Designing a nanobody against TnpV

The target is the TnpV protein from Eubacteriales: MTDQKLIAGIFNDFLGLYTGKIQTGIRPLIEKYKNHPMLMGLLSNLDEAAKIQAPKAMKEIYSFYKEYRGRDLEDADWKELTEKARQISAGWEENEWVRRIVLEMISLLDPDDAERRRIALEVEKEMEAAEQKMNAA

The starting nanobody, numbered sequentially like the target, is: QVQLQESGGGLVQPGGSLRLSCAASGSISGALLMGWYRQAPGKQREPVAISTRGGATNYAEPVKGRFTISRDNAQNKVYLQMNSLKPEDTAVYYCWLVFIDAPGPSWGQGTQVTVSS

Modelled complex:
Amino acid sequence: MTDQKLIAGIFNDFLGLYTGKIQTGIRPLIEKYKNHPMLMGLLSNLDEAAKIQAPKAMKEIYSFYKEYRGRDLEDADWKELTEKARQISAGWEENEWVRRIVLEMISLLDPDDAERRRIALEVEKEMEAAEQKMNAA
Amino acid sequence: QVQLQESGGGLVQPGGSLRLSCAASGSISGALLMGWYRQAPGKQREPVAISTRGGATNYAEPVKGRFTISRDNAQNKVYLQMNSLKPEDTAVYYCWLVFIDAPGPSWGQGTQVTVSS
Repeated sequence: MTDQKLIAGIFNDFLGLYTGKIQTGIRPLIEKYKNHPMLMGLLSNLDEAAKIQAPKAMKEIYSFYKEYRGRDLEDADWKELTEKARQISAGWEENEWVRRIVLEMISLLDPDDAERRRIALEVEKEMEAAEQKMNAA
Repeated sequence: QVQLQESGGGLVQPGGSLRLSCAASGSISGALLMGWYRQAPGKQREPVAISTRGGATNYAEPVKGRFTISRDNAQNKVYLQMNSLKPEDTAVYYCWLVFIDAPGPSWGQGTQVTVSS
């Protein structure tokens, strides 16, 4: 399943649950999507979701995701993306549920886990090298 | 599984009021979402009012300012106060609850509301 199909499925299933259009409950959805951070974000603050037109906000946030998904994002793209995310949050009066979902979308647009792991391994290497230099002294 | 039973529907003239009641067979205090849905003839079921465990509420635009959802945890009941009723409000109204550990939402059988001269 492509990442876009996965996210669309999560959004559609959450909207179905939230609006009462599907019979699937919360626990089965969490199991179906294996605790996916986007689903957990959507479920995390229903009090805030209820303060706004959640389906309309989700449509806007999903369109934001689609615009940037699958691109090689450089520094200029990240600056533009961050500003659009701030505009979405402001447009929904800084609603905390919207903010959480937008941040989850940004996380999904980040380089994959391999890049995050690569950075962590580089830091470990630097720390190990520093320790070896101290011990040799 | 909690069982739900709606009551309070009926025939009312435009501008009138009705109060729907939803009696639950068990505690409703743990429900994450509770709400009312309606289905008009030939249309899909649509949400009318939603309430969260924390007490936040959301209303569909056509009913905002006219309908009020509330609950009584002690009596395990959910209510929908419907004021300034219009012919467009004619539908079967369903009560609905979602618990985190249930396999699916609980639904009532529905109660008919008819707004007609």

Every structure and outcome here is a computed prediction, not a laboratory measurement.

What happens when the binder takes glycine in place of Ala56, arginine in place of Ile100 and glutamate in place of Pro103? Ala56 rests against target Asp47, Ile100 grazes target Ile26 and Arg27, and Pro103 shares a backbone hydrogen bond with target Gly25. The trial is predicted to be severely damaging. No reliable binding arrangement emerges, so contacts cannot show which replacement is responsible.

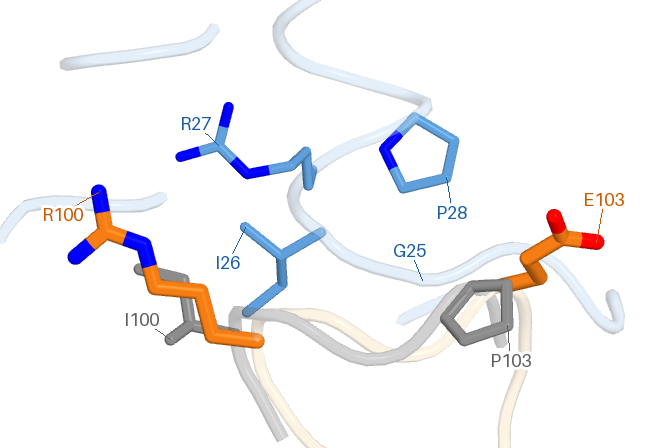
Glutamate in place of Pro103 and arginine in place of Ile100 near target Gly25 and Arg27, with old side chains gray, new ones orange and target residues blue. The close-ups each come from a single predicted structure, whose polar contacts are dashed; the text goes by what most predictions agree on, which may be fewer bonds.

What about isoleucine in place of Leu33, aspartate in place of Pro103 and alanine in place of Pro105? Leu33, in CDR1, lies against target Tyr18 and Leu46, while the CDR3 prolines meet target Gly25 and Gln23. This variant comes out ahead in the prediction and becomes the working design.

Ile33 keeps the same partners, Asp103 has no steady contact, and the Ala105 backbone hydrogen-bonds to target Gln23. Binder Phe99 gains a backbone bond with target Ile26, and binder Arg45 bonds to target Gly20 as binder Tyr37 loses its bonds nearby. Removing two rigid prolines may let CDR3 settle along the target, though no replacement is tested alone.

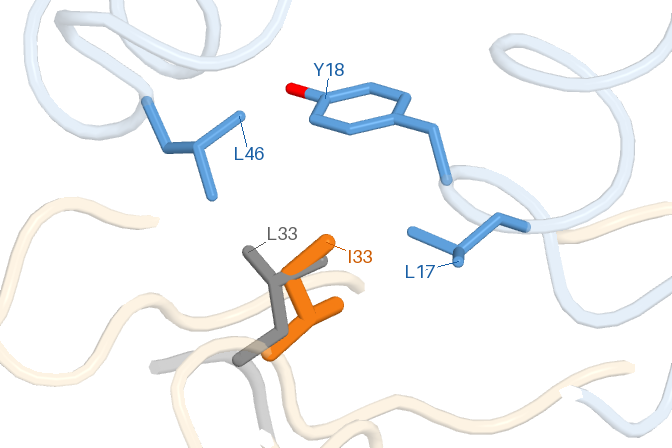
Isoleucine in place of Leu33, beside target Leu17, Tyr18 and Leu46.

How does the binder fare with methionine in place of Gly54, glutamine in place of Asn58 and threonine in place of both Ala102 and Ala105? The Gly54 backbone bonds to target Asp47, and Asn58 bonds to target Gln53 and the backbone of target Ala50 and Ile52. Ala102 brushes target Gly25 and Pro28, and Ala105 bonds to target Gln23. The set is predicted to destabilize the complex greatly, leaving no dependable structure. Glutamine may be too long to reproduce asparagine's hydrogen bonds.

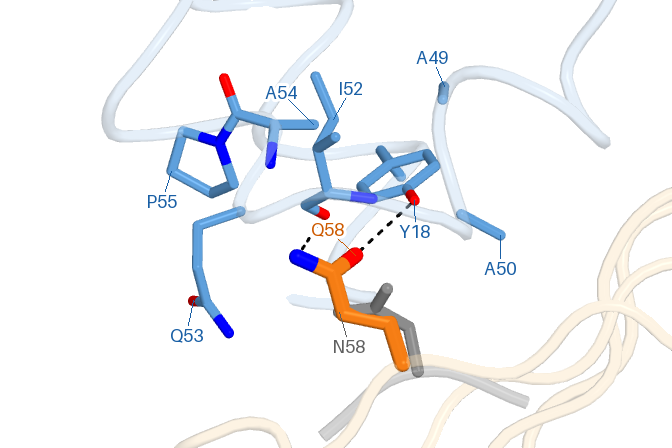
Glutamine in place of Asn58, near target Ala50, Ile52 and Gln53.

What follows from valine in place of Thr52, glycine in place of Ala56, serine in place of Ala102 and valine in place of Gly104? Thr52 touches target Leu46 and hydrogen-bonds to target Asp47, which Ala56 also touches. The other two skim the target around Gly25. A weaker binder is expected. Val52 keeps the packing and reaches target Ala50, but has no hydroxyl to offer the aspartate. That loss, along with lost backbone bonds at binder Phe99 and Ile100, probably outweighs a new salt bridge from binder Asp103 to target Arg27.

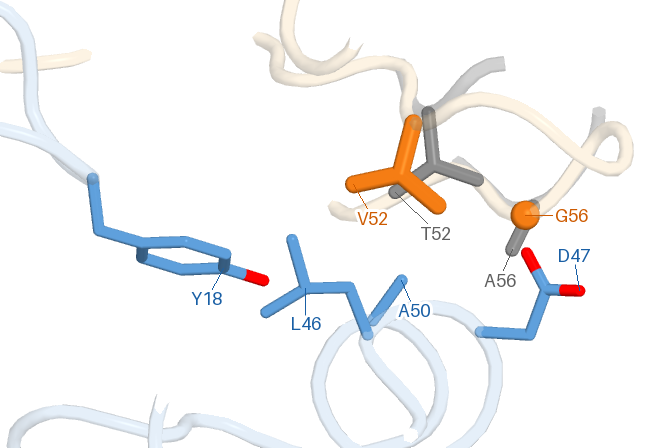
Valine in place of Thr52 and glycine in place of Ala56, by target Leu46 and Asp47.

Does anything change with asparagine in place of Gly30, phenylalanine in place of Ile100 and proline in place of both Gly104 and Ala105? Gly30 has no steady partner, Ile100 pairs backbones with target Arg27, Gly104 grazes target Thr24 and Gly25, and Ala105 bonds to target Gln23. The trial is predicted to be neutral, and the working design stays. Phe100 adds packing against target Ile26, Arg27 and Ile30, and Pro104 against target Gln23 and Thr24. Contacts lost by binder Arg45 and Trp107 may cancel those gains.

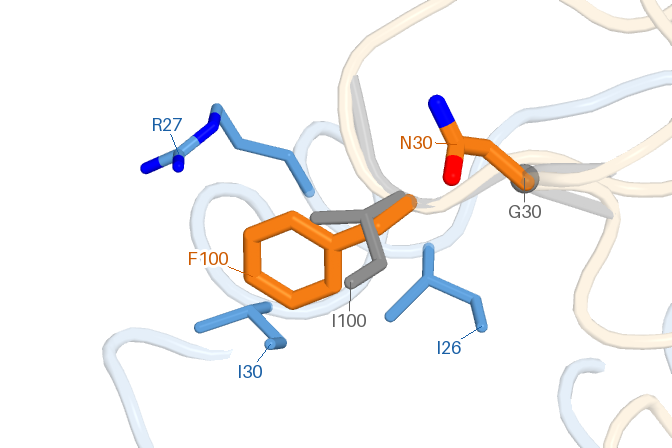
Phenylalanine in place of Ile100 and asparagine in place of Gly30, with target Ile26, Arg27 and Ile30.

What if valine in place of Thr52 and glycine in place of Ala56 come with glutamate in place of Ile100? The first two originals contact target Asp47, and the third bonds to target Arg27. This variant falls far behind in the prediction, with no trustworthy placement on the target. A poorer fit around that aspartate is a plausible contributor.

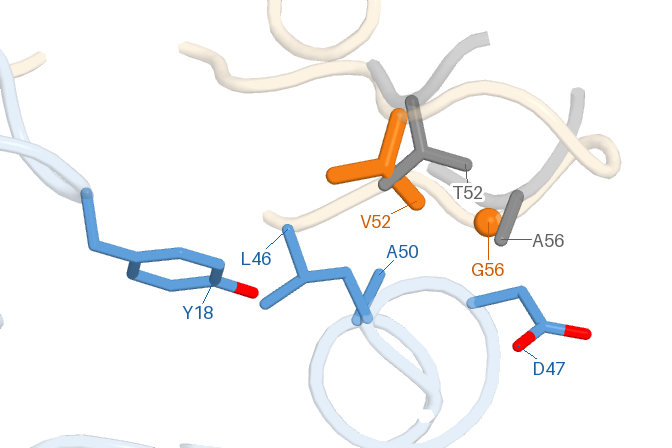
Valine in place of Thr52 and glycine in place of Ala56, near target Asp47 and Ala50.

How do arginine in place of Gly54, tyrosine in place of Asp101 and threonine in place of Gly104 affect the binder? Gly54 bonds to target Asp47, Asp101 forms a salt bridge with target Arg27, and Gly104 lightly meets target Thr24 and Gly25. They are predicted to be highly deleterious. The structure is too uncertain to read, but uncharged tyrosine cannot keep the salt bridge, which may be part of the cost.

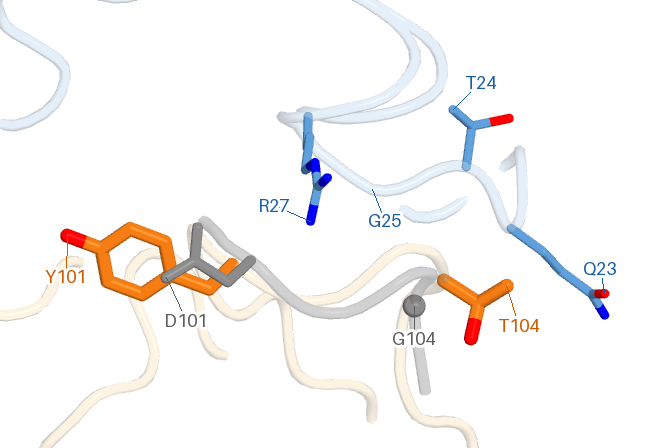
Tyrosine in place of Asp101 and threonine in place of Gly104, by target Thr24 and Arg27.

Within CDR2, what comes of methionine in place of Ile50, phenylalanine in place of Thr52 and serine in place of Asn58? The originals contact target Tyr18, target Leu46 and Asp47, and the target stretch around Ala50, respectively. The result is expected to be a much weaker binder, and no convincing complex forms. Phenylalanine may crowd the target helix, while serine may fall short of asparagine's partners.

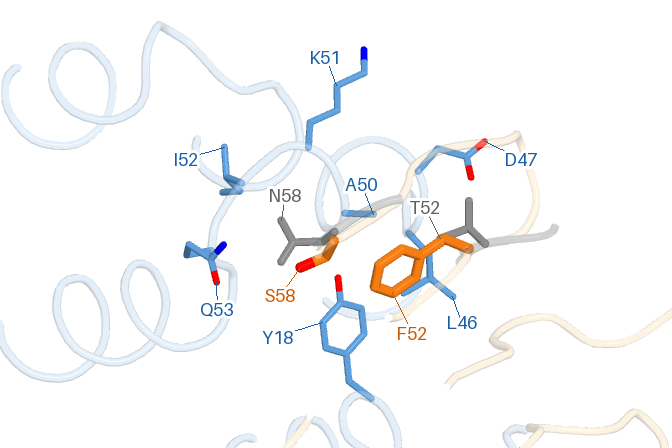
Serine in place of Asn58 and phenylalanine in place of Thr52, laid onto the earlier pose near target Asp47 and Ala50.

Where does the binder end up with methionine in place of Leu32, histidine in place of Gly54, tryptophan in place of Asp103 and leucine in place of Gly104? Leu32 leans on target Ile26, Gly54 bonds to target Asp47, and the last two make little or no contact. It comes out far behind in the prediction, without a clear binding position. Large side chains may distort loop turns that rely on glycine's flexibility.

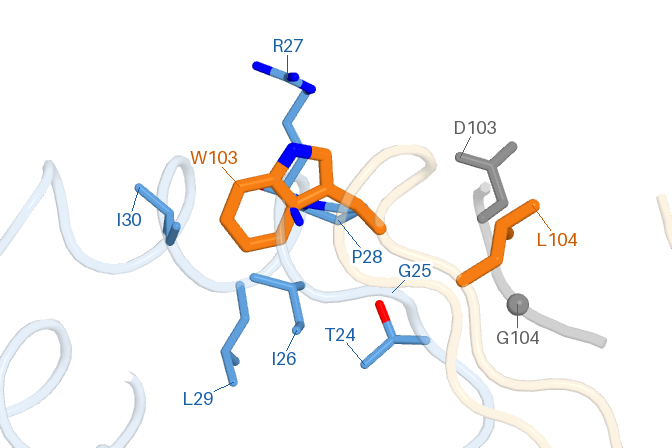
Tryptophan in place of Asp103 and leucine in place of Gly104, laid onto the earlier pose along target Thr24 to Ile30.

What is the effect of leucine in place of Ile33, arginine in place of Gly104 and proline in place of Ala105? Ile33 touches target Tyr18 and Leu46, Gly104 skims target Thr24 and Gly25, and Ala105 bonds to target Gln23. Together they are predicted to destabilize the complex. Leu33 keeps both partners, Arg104 makes only glancing contact, and Pro105 trades the hydrogen bond for packing. Binder Asn58 also loses its bond to target Gln53, and binder Val98 its packing with target Leu17, so small losses may add up.

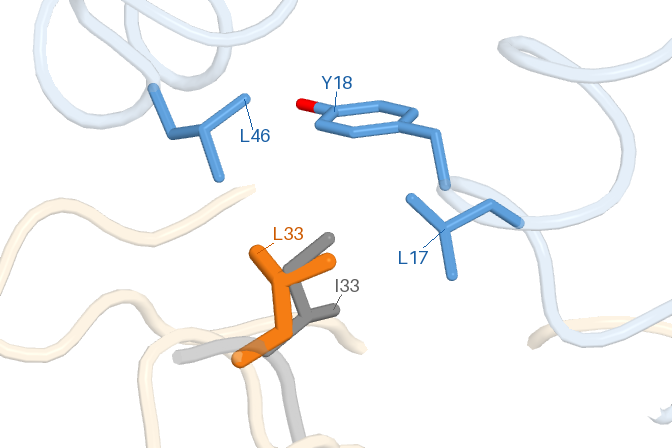
Leucine in place of Ile33, beside target Leu17, Tyr18 and Leu46.

And isoleucine in place of Leu32, tryptophan in place of Ile33, leucine in place of Asn58 and threonine in place of Ile100? The CDR1 pair covers target Ile26, Tyr18 and Leu46, Asn58 bonds around target Ala50, and Ile100 bonds to target Arg27. The combination is predicted to be very damaging and yields no credible arrangement. Leucine's side chain cannot hydrogen-bond, and tryptophan may be too large for its space.

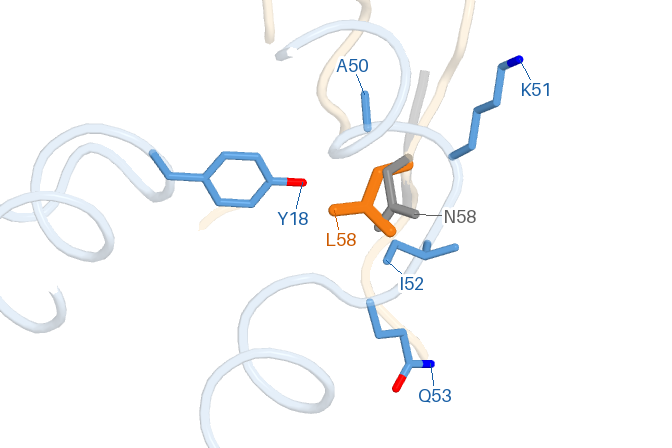
Leucine in place of Asn58, near target Ala50, Ile52 and Gln53.

How does a trial with lysine in place of Gly55, threonine in place of Asn58 and tyrosine in place of Phe99 turn out? Gly55 just reaches target Asp47, Asn58 bonds to target Ala50, Ile52 and Gln53, and Phe99 pairs backbones with target Ile26. A far weaker binder is expected, with its position unresolved. Every variant that gives up Asn58 fares this way, suggesting that its geometry matters as well as its polarity.

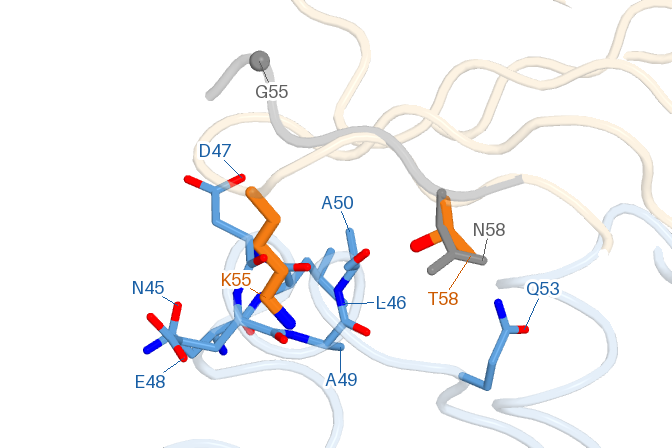
Threonine in place of Asn58 and lysine in place of Gly55, laid onto the earlier pose near target Asp47 and Gln53.

What results from glycine in place of both Ala56 and Ala105, glutamate in place of Asp103 and proline in place of Gly104? The alanines contact target Asp47 and Gln23, while the other two hardly engage the target. The set is predicted to be deleterious. Pro104 lies against target Gln23 and Thr24, Gly105 keeps its backbone bond, and Glu103 finds no steady partner. Gly56 only grazes target Asp47, so the missing methyl group may matter.

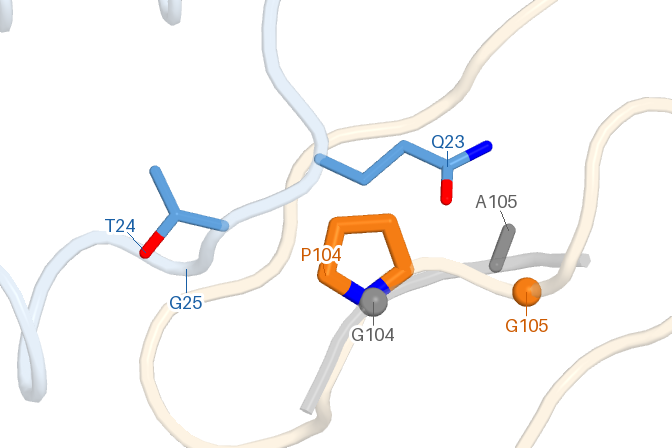
Proline in place of Gly104 and glycine in place of Ala105 by target Gln23 to Gly25, with the old binder laid onto the new pose.

What happens with methionine in place of Leu32, tyrosine in place of Trp96, glutamate in place of Ile100 and serine in place of Ala102? Leu32 touches target Ile26, Trp96 covers target Thr19 and Gly20, Ile100 bonds to target Arg27, and Ala102 brushes target Gly25 and Pro28. The replacements are predicted to stabilize the complex greatly, and all four enter the working design.

Tyr96 keeps tryptophan's partners, adds packing against target Tyr18 and hydrogen-bonds to that residue's backbone. Glu100 pairs backbones with both target Ile26 and Arg27, while Met32 and Ser102 keep the earlier contacts. Tyrosine's hydroxyl is a likely contributor. Glutamate's charge may suit the nearby arginine, but it does not rescue the earlier variant carrying Val52 and Gly56.

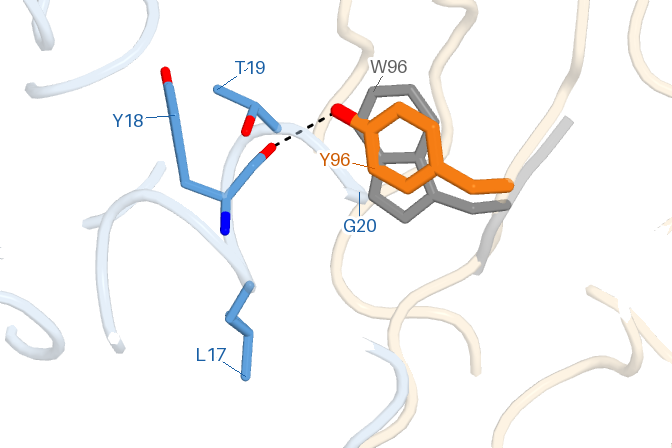
Tyrosine in place of Trp96, beside target Tyr18, Thr19 and Gly20.

How does the binder respond to tryptophan in place of Tyr96, isoleucine in place of Val98, serine in place of Glu100 and proline in place of Ala105? Tyr96 bonds to target Tyr18, Val98 sits against target Leu17 and Ile26, Glu100 bonds to target Ile26 and Arg27, and Ala105 to target Gln23. It lands far behind in the prediction. Ile98 keeps its partners, but Trp96 loses target Tyr18, Ser100 bonds only to target Arg27, and Pro105 packs without bonding. These lost hydrogen bonds probably matter more than those gained elsewhere.

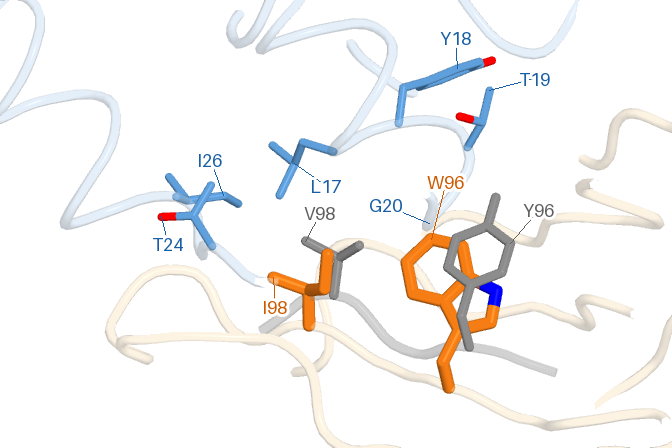
Tryptophan in place of Tyr96 and isoleucine in place of Val98, near target Leu17, Tyr18 and Ile26.

What about leucine in place of Ile50, asparagine in place of Gly54, proline in place of Tyr59 and arginine in place of Ser106? Ile50 rests on target Tyr18, the Tyr59 backbone bonds to target Gln53, and Gly54 and Ser106 graze target Asp47 and Gln23, respectively. The trial is predicted to be strongly deleterious, with no reliable complex to inspect. Proline lacks a backbone amide hydrogen and may disturb the strand beside binder Asn58.

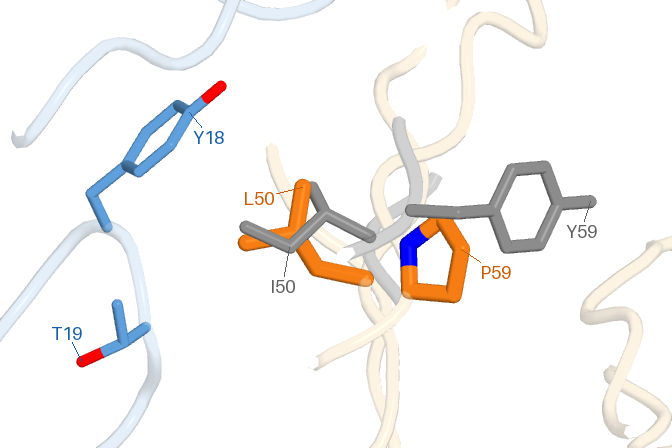
Leucine in place of Ile50 and proline in place of Tyr59, with target Tyr18 and Thr19.

The best design overall carries Met32, Ile33, Tyr96, Glu100, Ser102, Asp103 and Ala105. It is expected to be a much stronger binder than the starting nanobody, although confidence in its interface is only moderate. Its sequence is: QVQLQESGGGLVQPGGSLRLSCAASGSISGAMIMGWYRQAPGKQREPVAISTRGGATNYAEPVKGRFTISRDNAQNKVYLQMNSLKPEDTAVYYCYLVFEDSDGASWGQGTQVTVSS

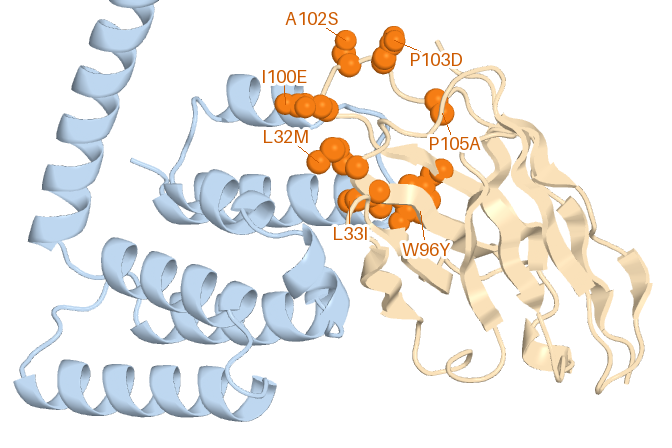
The final complex, with the target pale blue, the binder pale orange and side chains that differ from the start as orange spheres.

Against this target, the predictions favor medium-sized hydrophobic side chains at binder positions 32, 33, 50 and 98, covering target Leu17, Tyr18, Ile26 and Leu46. In CDR3 they favor Tyr96 bonding to the backbone of target Tyr18, the Phe99 and Glu100 backbone pairing with target Ile26 and Arg27, and acidic Asp101 facing that arginine. In CDR2 they favor Thr52 with its hydroxyl, small Gly54 and Ala56 around target Asp47, and Asn58 for hydrogen bonds to the target backbone.

They argue against replacing binder Thr52, Gly54 or Asn58 or trimming Ala56 to glycine, and no variant with a larger residue at binder position 104 comes out ahead. Because the replacements always come in groups, each of these preferences remains an inference.